# Fitting a minibinder to a DUF3015 family protein

How does a small helical protein fit a surface where acidic side chains, aromatic rings and exposed backbone lie close together? That is the problem posed by this site on a DUF3015 family protein from a Gammaproteobacteria bacterium. All structures and binding changes described here are computed, and none is measured.

Target sequence: MQTVIFAVFWLTSCAVIHPVSDSSEEVKQAQEVQVQDFITNNFSEMRSDMAVGNGKKLTGLAELLALKEEDKQRFYALTEADFNRLFVSPETTGEQLLINLRREMLMGNFSN

Starting binder, 77 residues: EELSELDVEDLATRLKKIAQILIDRLEEDNGKSPTDKRLLKAAEEILKAVKNSGGDEKIIRIAEQRVRNLYFVIFPN

This is the structural model for those sequences.
């Protein structure tokens, strides 16, 4: 009799989903801070890399953004093709660059 | 002179290579040496040939954007 009750409780416990949404949000927030810091600390080289869609800081950015390998070449091409939408003026900041980049990536259907 | 699509793709590829060389050199100097000036002039001449090619409009627009990006980075004011 008690073994049946135990099995029912086990099945009920398995139905409780534990993707800890707080943990997931903390991971995304930490990623965004890391991405922002990387852009800010490497801004001049990042701009040059994005201007030609190639370079060490741009490939590092793709890794920090956790882009799938199949999306990386399209991402590099986007930064070159849409450069004037990323760097809208000579005064574009690293904070503005990340905002602009996230907008262009969303419009380009990147899944991250 | 009208160029074949294959020729315009070759020109666009050469422009891309020149742009990469200029960017790599800019990271090590200020982009104003006699060599850098010759490379930028070569990029401009290739762009002119690409624009006059009668080739794929997408290739022409990419080449134009590439040269605009170079100017933005080299002359940031």

Every mutation is made in the binder, and each mutant is compared with the working design, the best one so far.

## Helix 3 and the surface around target Glu80

Is a mutant with glutamate in place of Gln65 and valine in place of Arg66 worth pursuing? No, it is predicted to bind far worse. In the working design, Gln65 rests against target Ala81 and Arg66 forms a salt bridge with target Glu80. The mutant has no reliable pose, perhaps because it removes a positive charge and adds a negative one beside an acid.

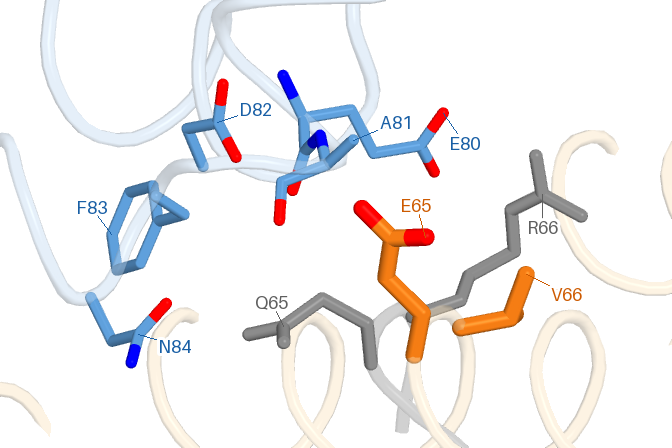
Glu65 and Val66 are overlaid on the earlier pose near target Glu80 and Ala81, with old side chains gray, new ones orange and target residues blue. In every panel, a dashed line is a polar contact in that particular model; the description keeps to bonds found in a majority of the models.

Are tyrosine in place of Gln20 and valine in place of Asn69 enhancing, neutral or detrimental together? Strongly detrimental, by prediction. Gln20, on helix 1, hydrogen-bonds to target Asn54. Asn69 bonds to the backbone of target Ala51 and Glu80, which a valine side chain cannot do. No convincing complex emerges, and either mutation could be responsible.

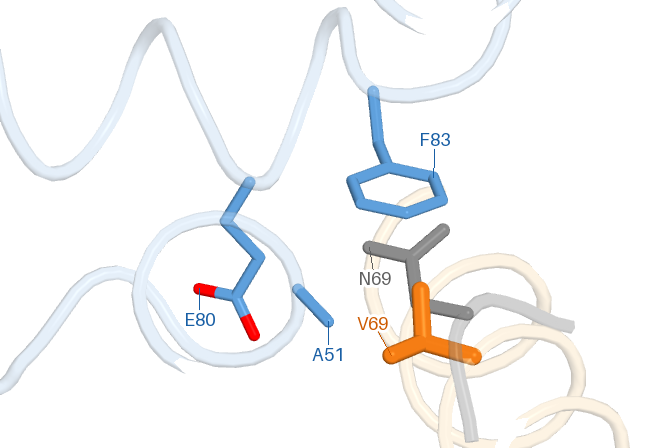
Valine in place of Asn69 is overlaid on the earlier pose beside target Ala51, Glu80 and Phe83.

Does binding improve with tryptophan in place of Gln65 and glutamine in place of Asn69? No, predicted binding declines sharply. The mutant cannot be placed with confidence. Glutamine keeps the amide of Asn69 but may overshoot the target backbone, while tryptophan may crowd target Ala81.

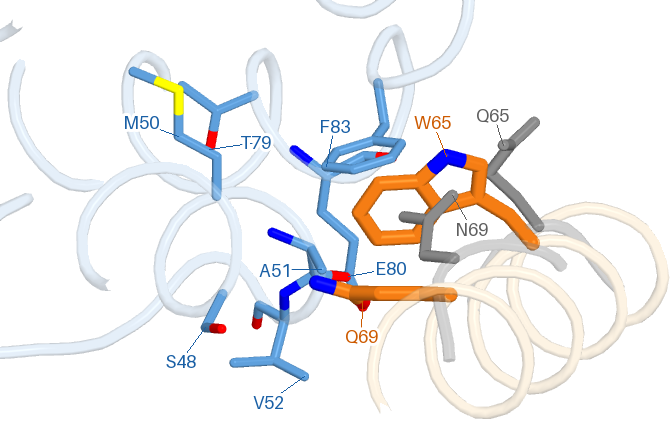
Trp65 and Gln69 are overlaid on the earlier pose near target Ala51, Glu80 and Phe83.

## Helix 1, the aromatic patch and the tail

Do glycine in place of Ala19 and valine in place of Ile23 strengthen, weaken or preserve binding? They strengthen it greatly, by this estimate, and the mutant becomes the working design. Position 19 still grazes target Val52, and position 23 still lies against target Ser48 and Val52. Binder Val73 gains contact with target Arg47. The smaller pair may let the binder settle more snugly, though their separate contributions are unknown.

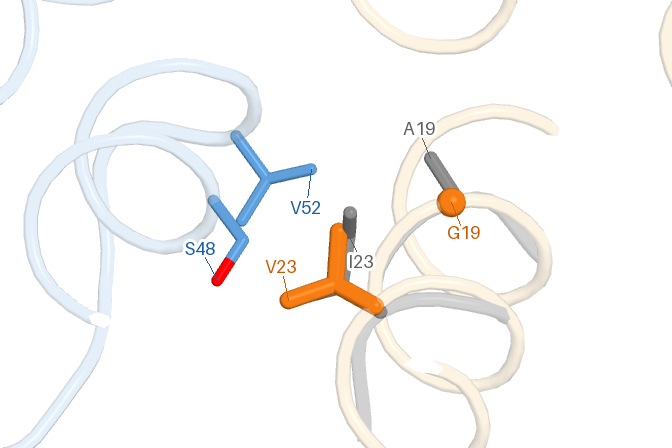
Gly19 and Val23 are shown with target Ser48 and Val52.

Is lysine in place of Arg66, with valine in place of Phe72, worth pursuing? No, expected binding is much weaker. Lysine keeps the salt bridge to target Glu80 but loses arginine's packing there. The Phe72 ring spans target Arg47, Phe83, Phe87, Ser89 and Pro90, whereas valine reaches only Phe83. Lost packing is the likely cost.

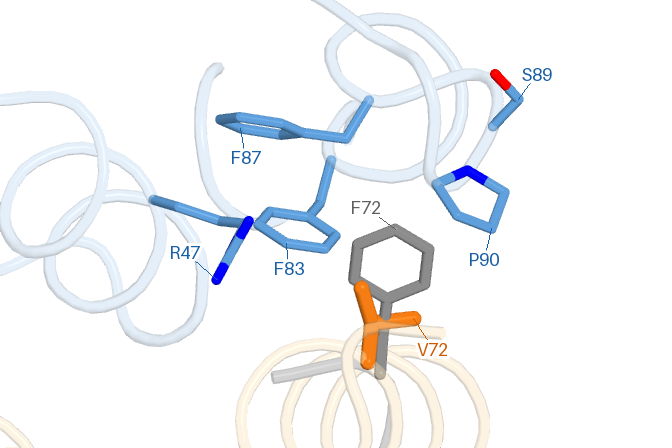
Valine in place of Phe72 is shown with target Arg47, Phe83, Phe87, Ser89 and Pro90.

How should we classify threonine in place of Ile18 with glutamine in place of Asn77? As about neutral in the prediction, so the working design stays. Neither residue at position 18 holds a steady target contact. At the tail, Asn77 brushes target Pro90 and Glu91, and glutamine brushes only Pro90, so little seems to be at stake.

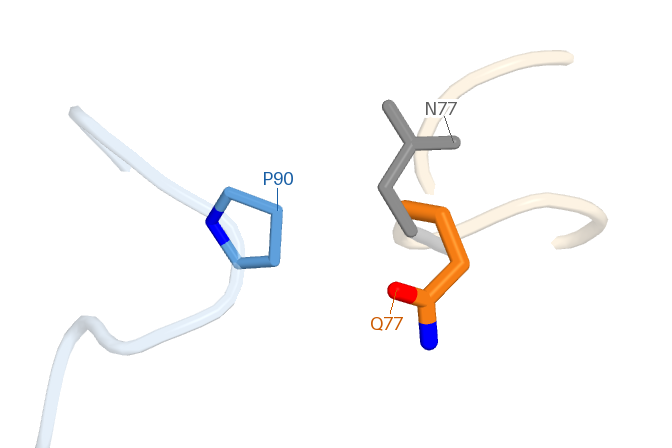
Glutamine in place of Asn77 is shown beside target Pro90.

## The acidic edge and the helix 3 face

Does arginine in place of Glu27, with isoleucine in place of Asn69, improve binding? No, computed binding falls steeply. Glu27, on helix 1, hydrogen-bonds to target Ser48 but sits near the like charges of target Glu45 and Asp49. Arginine makes a salt bridge to Asp49 and hydrogen bonds to target Asn54. Isoleucine still packs against target Ala51 and Phe83 but gives up the backbone bonds of Asn69, and binder Gln65 leaves target Ala81. These losses may outweigh the gains.

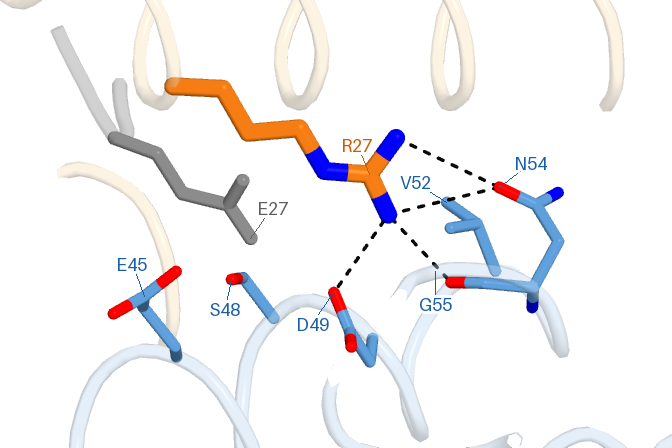
Arginine in place of Glu27 is shown with target Glu45, Ser48, Asp49 and Asn54.

What is the best estimate for asparagine in place of Glu27 with glutamate in place of Gln65? Binding weakens greatly, by this estimate. Asparagine sheds the charge while keeping contact with target Glu45 and Ser48, and Glu65 still meets target Ala81. The contacts show no clear cause, although the new acid near target Glu80 is a suspect.

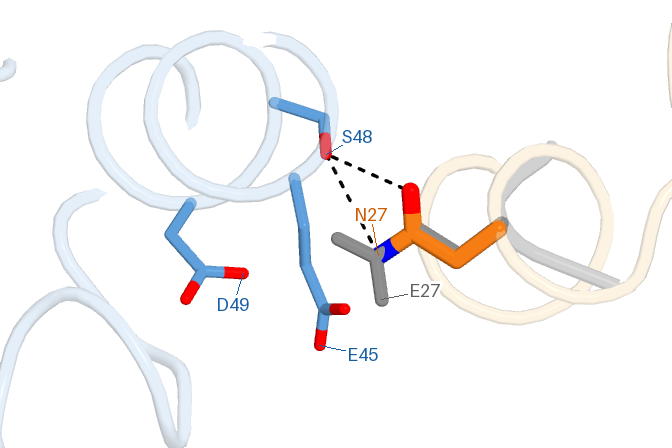
Asparagine in place of Glu27 is shown with target Glu45, Ser48 and Asp49.

Is histidine in place of both Arg66 and Phe72 worth pursuing? No, the mutant is predicted to bind much worse. It has no dependable pose. Histidine is short and mostly uncharged, probably a poor partner for target Glu80, and is more polar than phenylalanine against target Phe83 and Phe87.

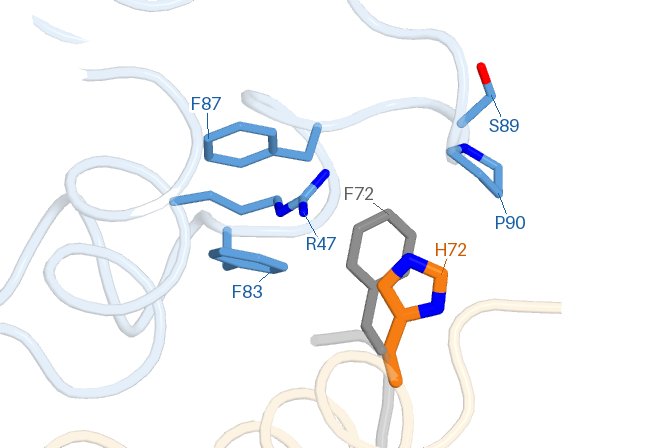
Histidine in place of Phe72 is overlaid on the earlier pose among target Arg47, Phe83, Phe87, Ser89 and Pro90.

Are alanine in place of Lys16 and arginine in place of Glu27 enhancing, neutral or detrimental? Highly detrimental, as modelled. Position 16, on helix 1, has no steady target contact before or after. Arg27 again pairs with target Asp49, but lacks the hydrogen bond to target Ser48. A new salt bridge does not guarantee a better prediction.

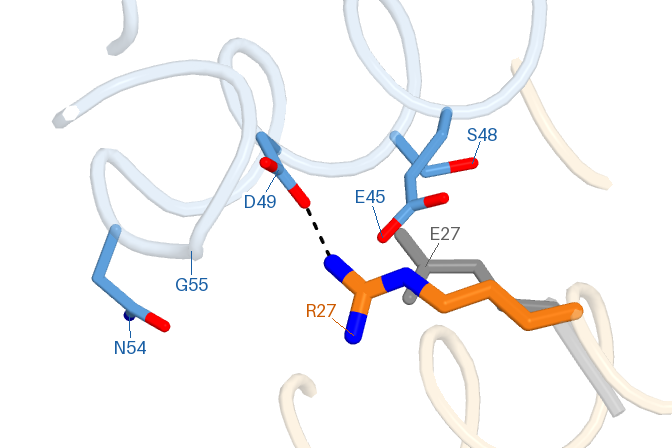
Arginine in place of Glu27 is shown near target Glu45, Ser48 and Asp49.

Has binding improved with phenylalanine in place of Lys16 and valine in place of Phe72? No, predicted binding drops a long way. The pose is uncertain. Valine again removes the ring from the target's aromatic patch, though the mutation at 16 may also contribute.

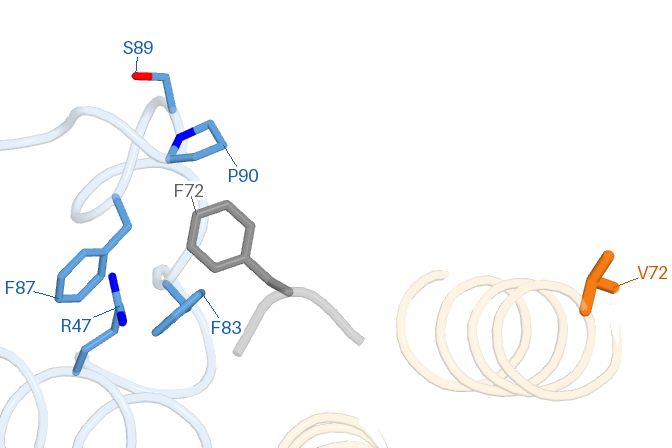
Valine in place of Phe72 is overlaid on the earlier pose near target Phe83, Phe87 and Pro90.

Does histidine in place of Gln65 strengthen, weaken or preserve binding? It weakens it greatly, by this estimate. Histidine only skims target Ala81, where glutamine packs, and binder Phe72 loses touch with target Ser89 and Pro90. This single mutation suggests that the fit at 65 affects how the rest of helix 3 sits.

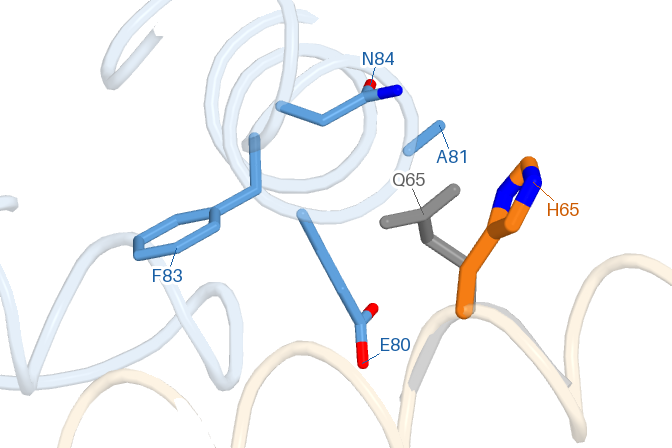
Histidine in place of Gln65 is shown with target Glu80, Ala81, Phe83 and Asn84.

## The rim of the interface

Is glutamate in place of Lys16, with aspartate in place of Asn77, worth pursuing? No, expected binding is far poorer. Position 16 still lacks a steady contact, Asp77 skims target Pro90, and binder Arg66 gains a bond to the backbone of target Val52. These contacts do not explain the drop, though added negative charge near an acidic site might.

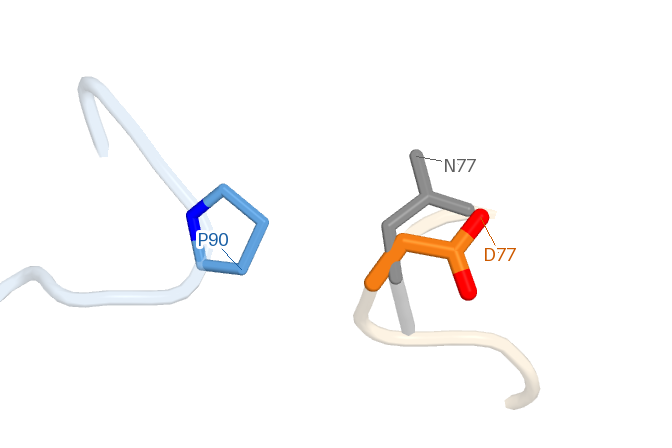
Aspartate in place of Asn77 is shown beside target Pro90.

How should we classify glutamate in place of Lys58? As enhancing in the prediction, and this mutant becomes the working design. Neither side chain at this helix 3 position makes steady contact with the target, but binder Lys16 gains a hydrogen bond to the backbone of target Val52. The benefit appears to be indirect.

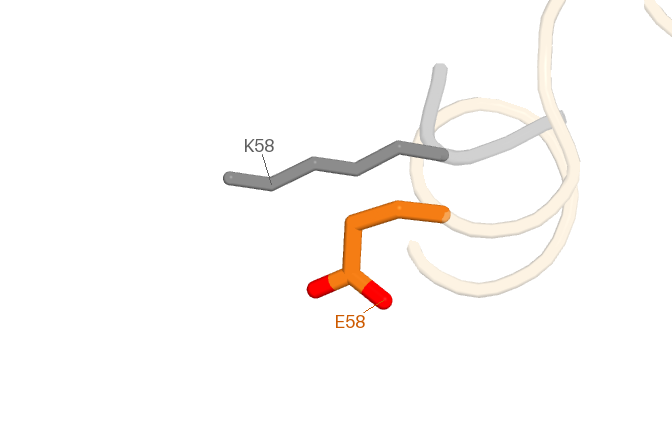
Glutamate in place of Lys58 is shown with no target residue close enough to draw.

Does binding improve with arginine in place of Lys16 and leucine in place of Arg61? No, computed binding declines severely. In the working design, Lys16 now reaches the backbone of target Val52 and forms a salt bridge with target Glu80, while Arg61 grazes target Ala81. The mutant finds no trustworthy pose despite keeping the charge at 16, and the blame cannot be divided.

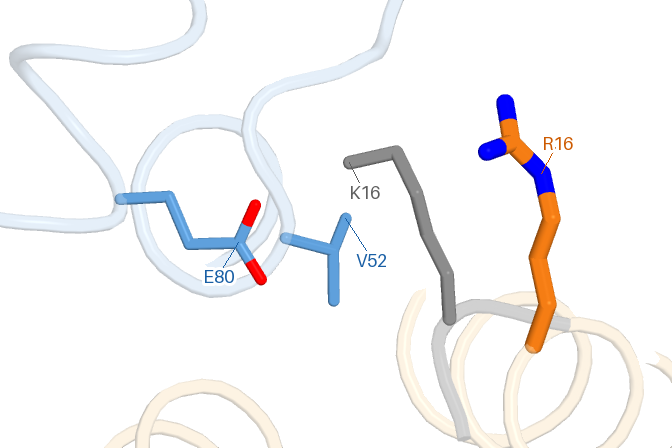
Arginine in place of Lys16 is shown with target Val52 and Glu80.

What is the estimate for methionine in place of Gln20 with arginine in place of Leu26? Predicted binding weakens by a wide margin. Methionine trades the hydrogen bond to target Asn54 for packing against Asn54 and Val52. Arginine bonds to target Ser48, which leucine only brushes, and binder Glu27 stops packing against target Glu45. The new contacts apparently fail to repay the lost ones.

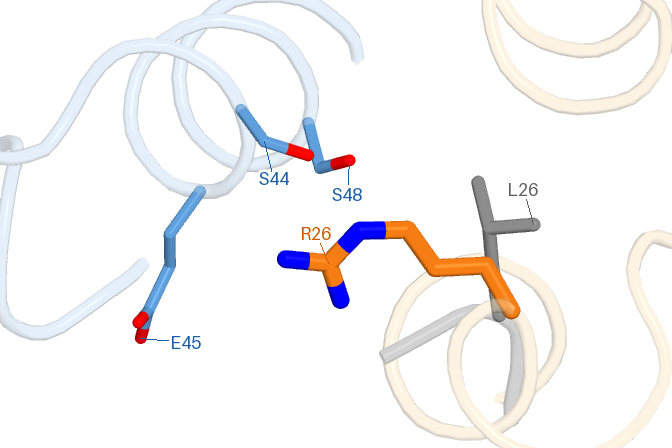
Arginine in place of Leu26 is shown with target Ser44, Glu45 and Ser48.

Is glutamine in place of Glu27, with aspartate in place of the binder's own Glu45, worth pursuing? Yes, it is predicted to bind better and becomes the working design. Gln27 keeps the packing against target Glu45, drops the like charge, and hydrogen-bonds to target Ser48 and Asp49. Binder Val73 gains contact with target Ala51 and Phe83. Binder position 45 has no steady contact either way, so Gln27 is the likelier cause, though it is not tested alone.

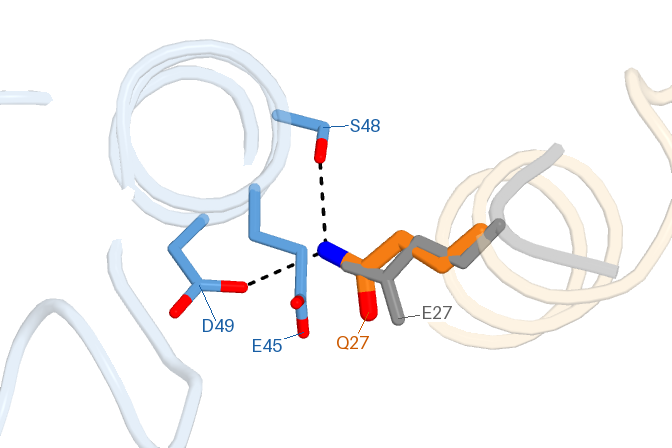
Glutamine in place of Glu27 is shown with target Glu45, Ser48 and Asp49.

## What this target wants

The best design overall carries Gly19, Val23, Gln27, Asp45 and Glu58. Its modelled interface is confident, and it is predicted to bind far better than the start.

Final binder: EELSELDVEDLATRLKKIGQILVDRLQEDNGKSPTDKRLLKAAEDILKAVKNSGGDEEIIRIAEQRVRNLYFVIFPN

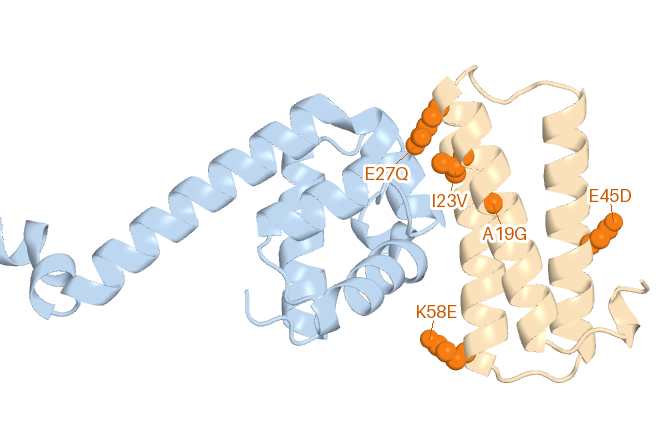
The final complex has the target in pale blue, the binder in pale orange and side chains that differ from the start as orange spheres.

On binder helix 3, the predictions favor a large nonpolar ring at 72 for target Phe83, Phe87 and Pro90, with Val73 packing alongside. They favor the short amide of Asn69 for the target backbone, Gln65 against target Ala81 and Arg66 against target Glu80. Away from the contact surface, they prefer glutamate to lysine at 58.

On binder helix 1, they favor the small Gly19 and Val23 pair over target Val52, Gln20 for target Asn54, and Lys16 for target Glu80 and the Val52 backbone. At 27 they favor a neutral amide long enough to reach target Ser48 and Asp49.

The predictions argue against histidine at 65. With less certainty, because these mutations come in pairs, they also discourage a smaller or more polar residue at 72, any of the tested replacements at 16 or 69, arginine at 27, and a new acid near target Glu80.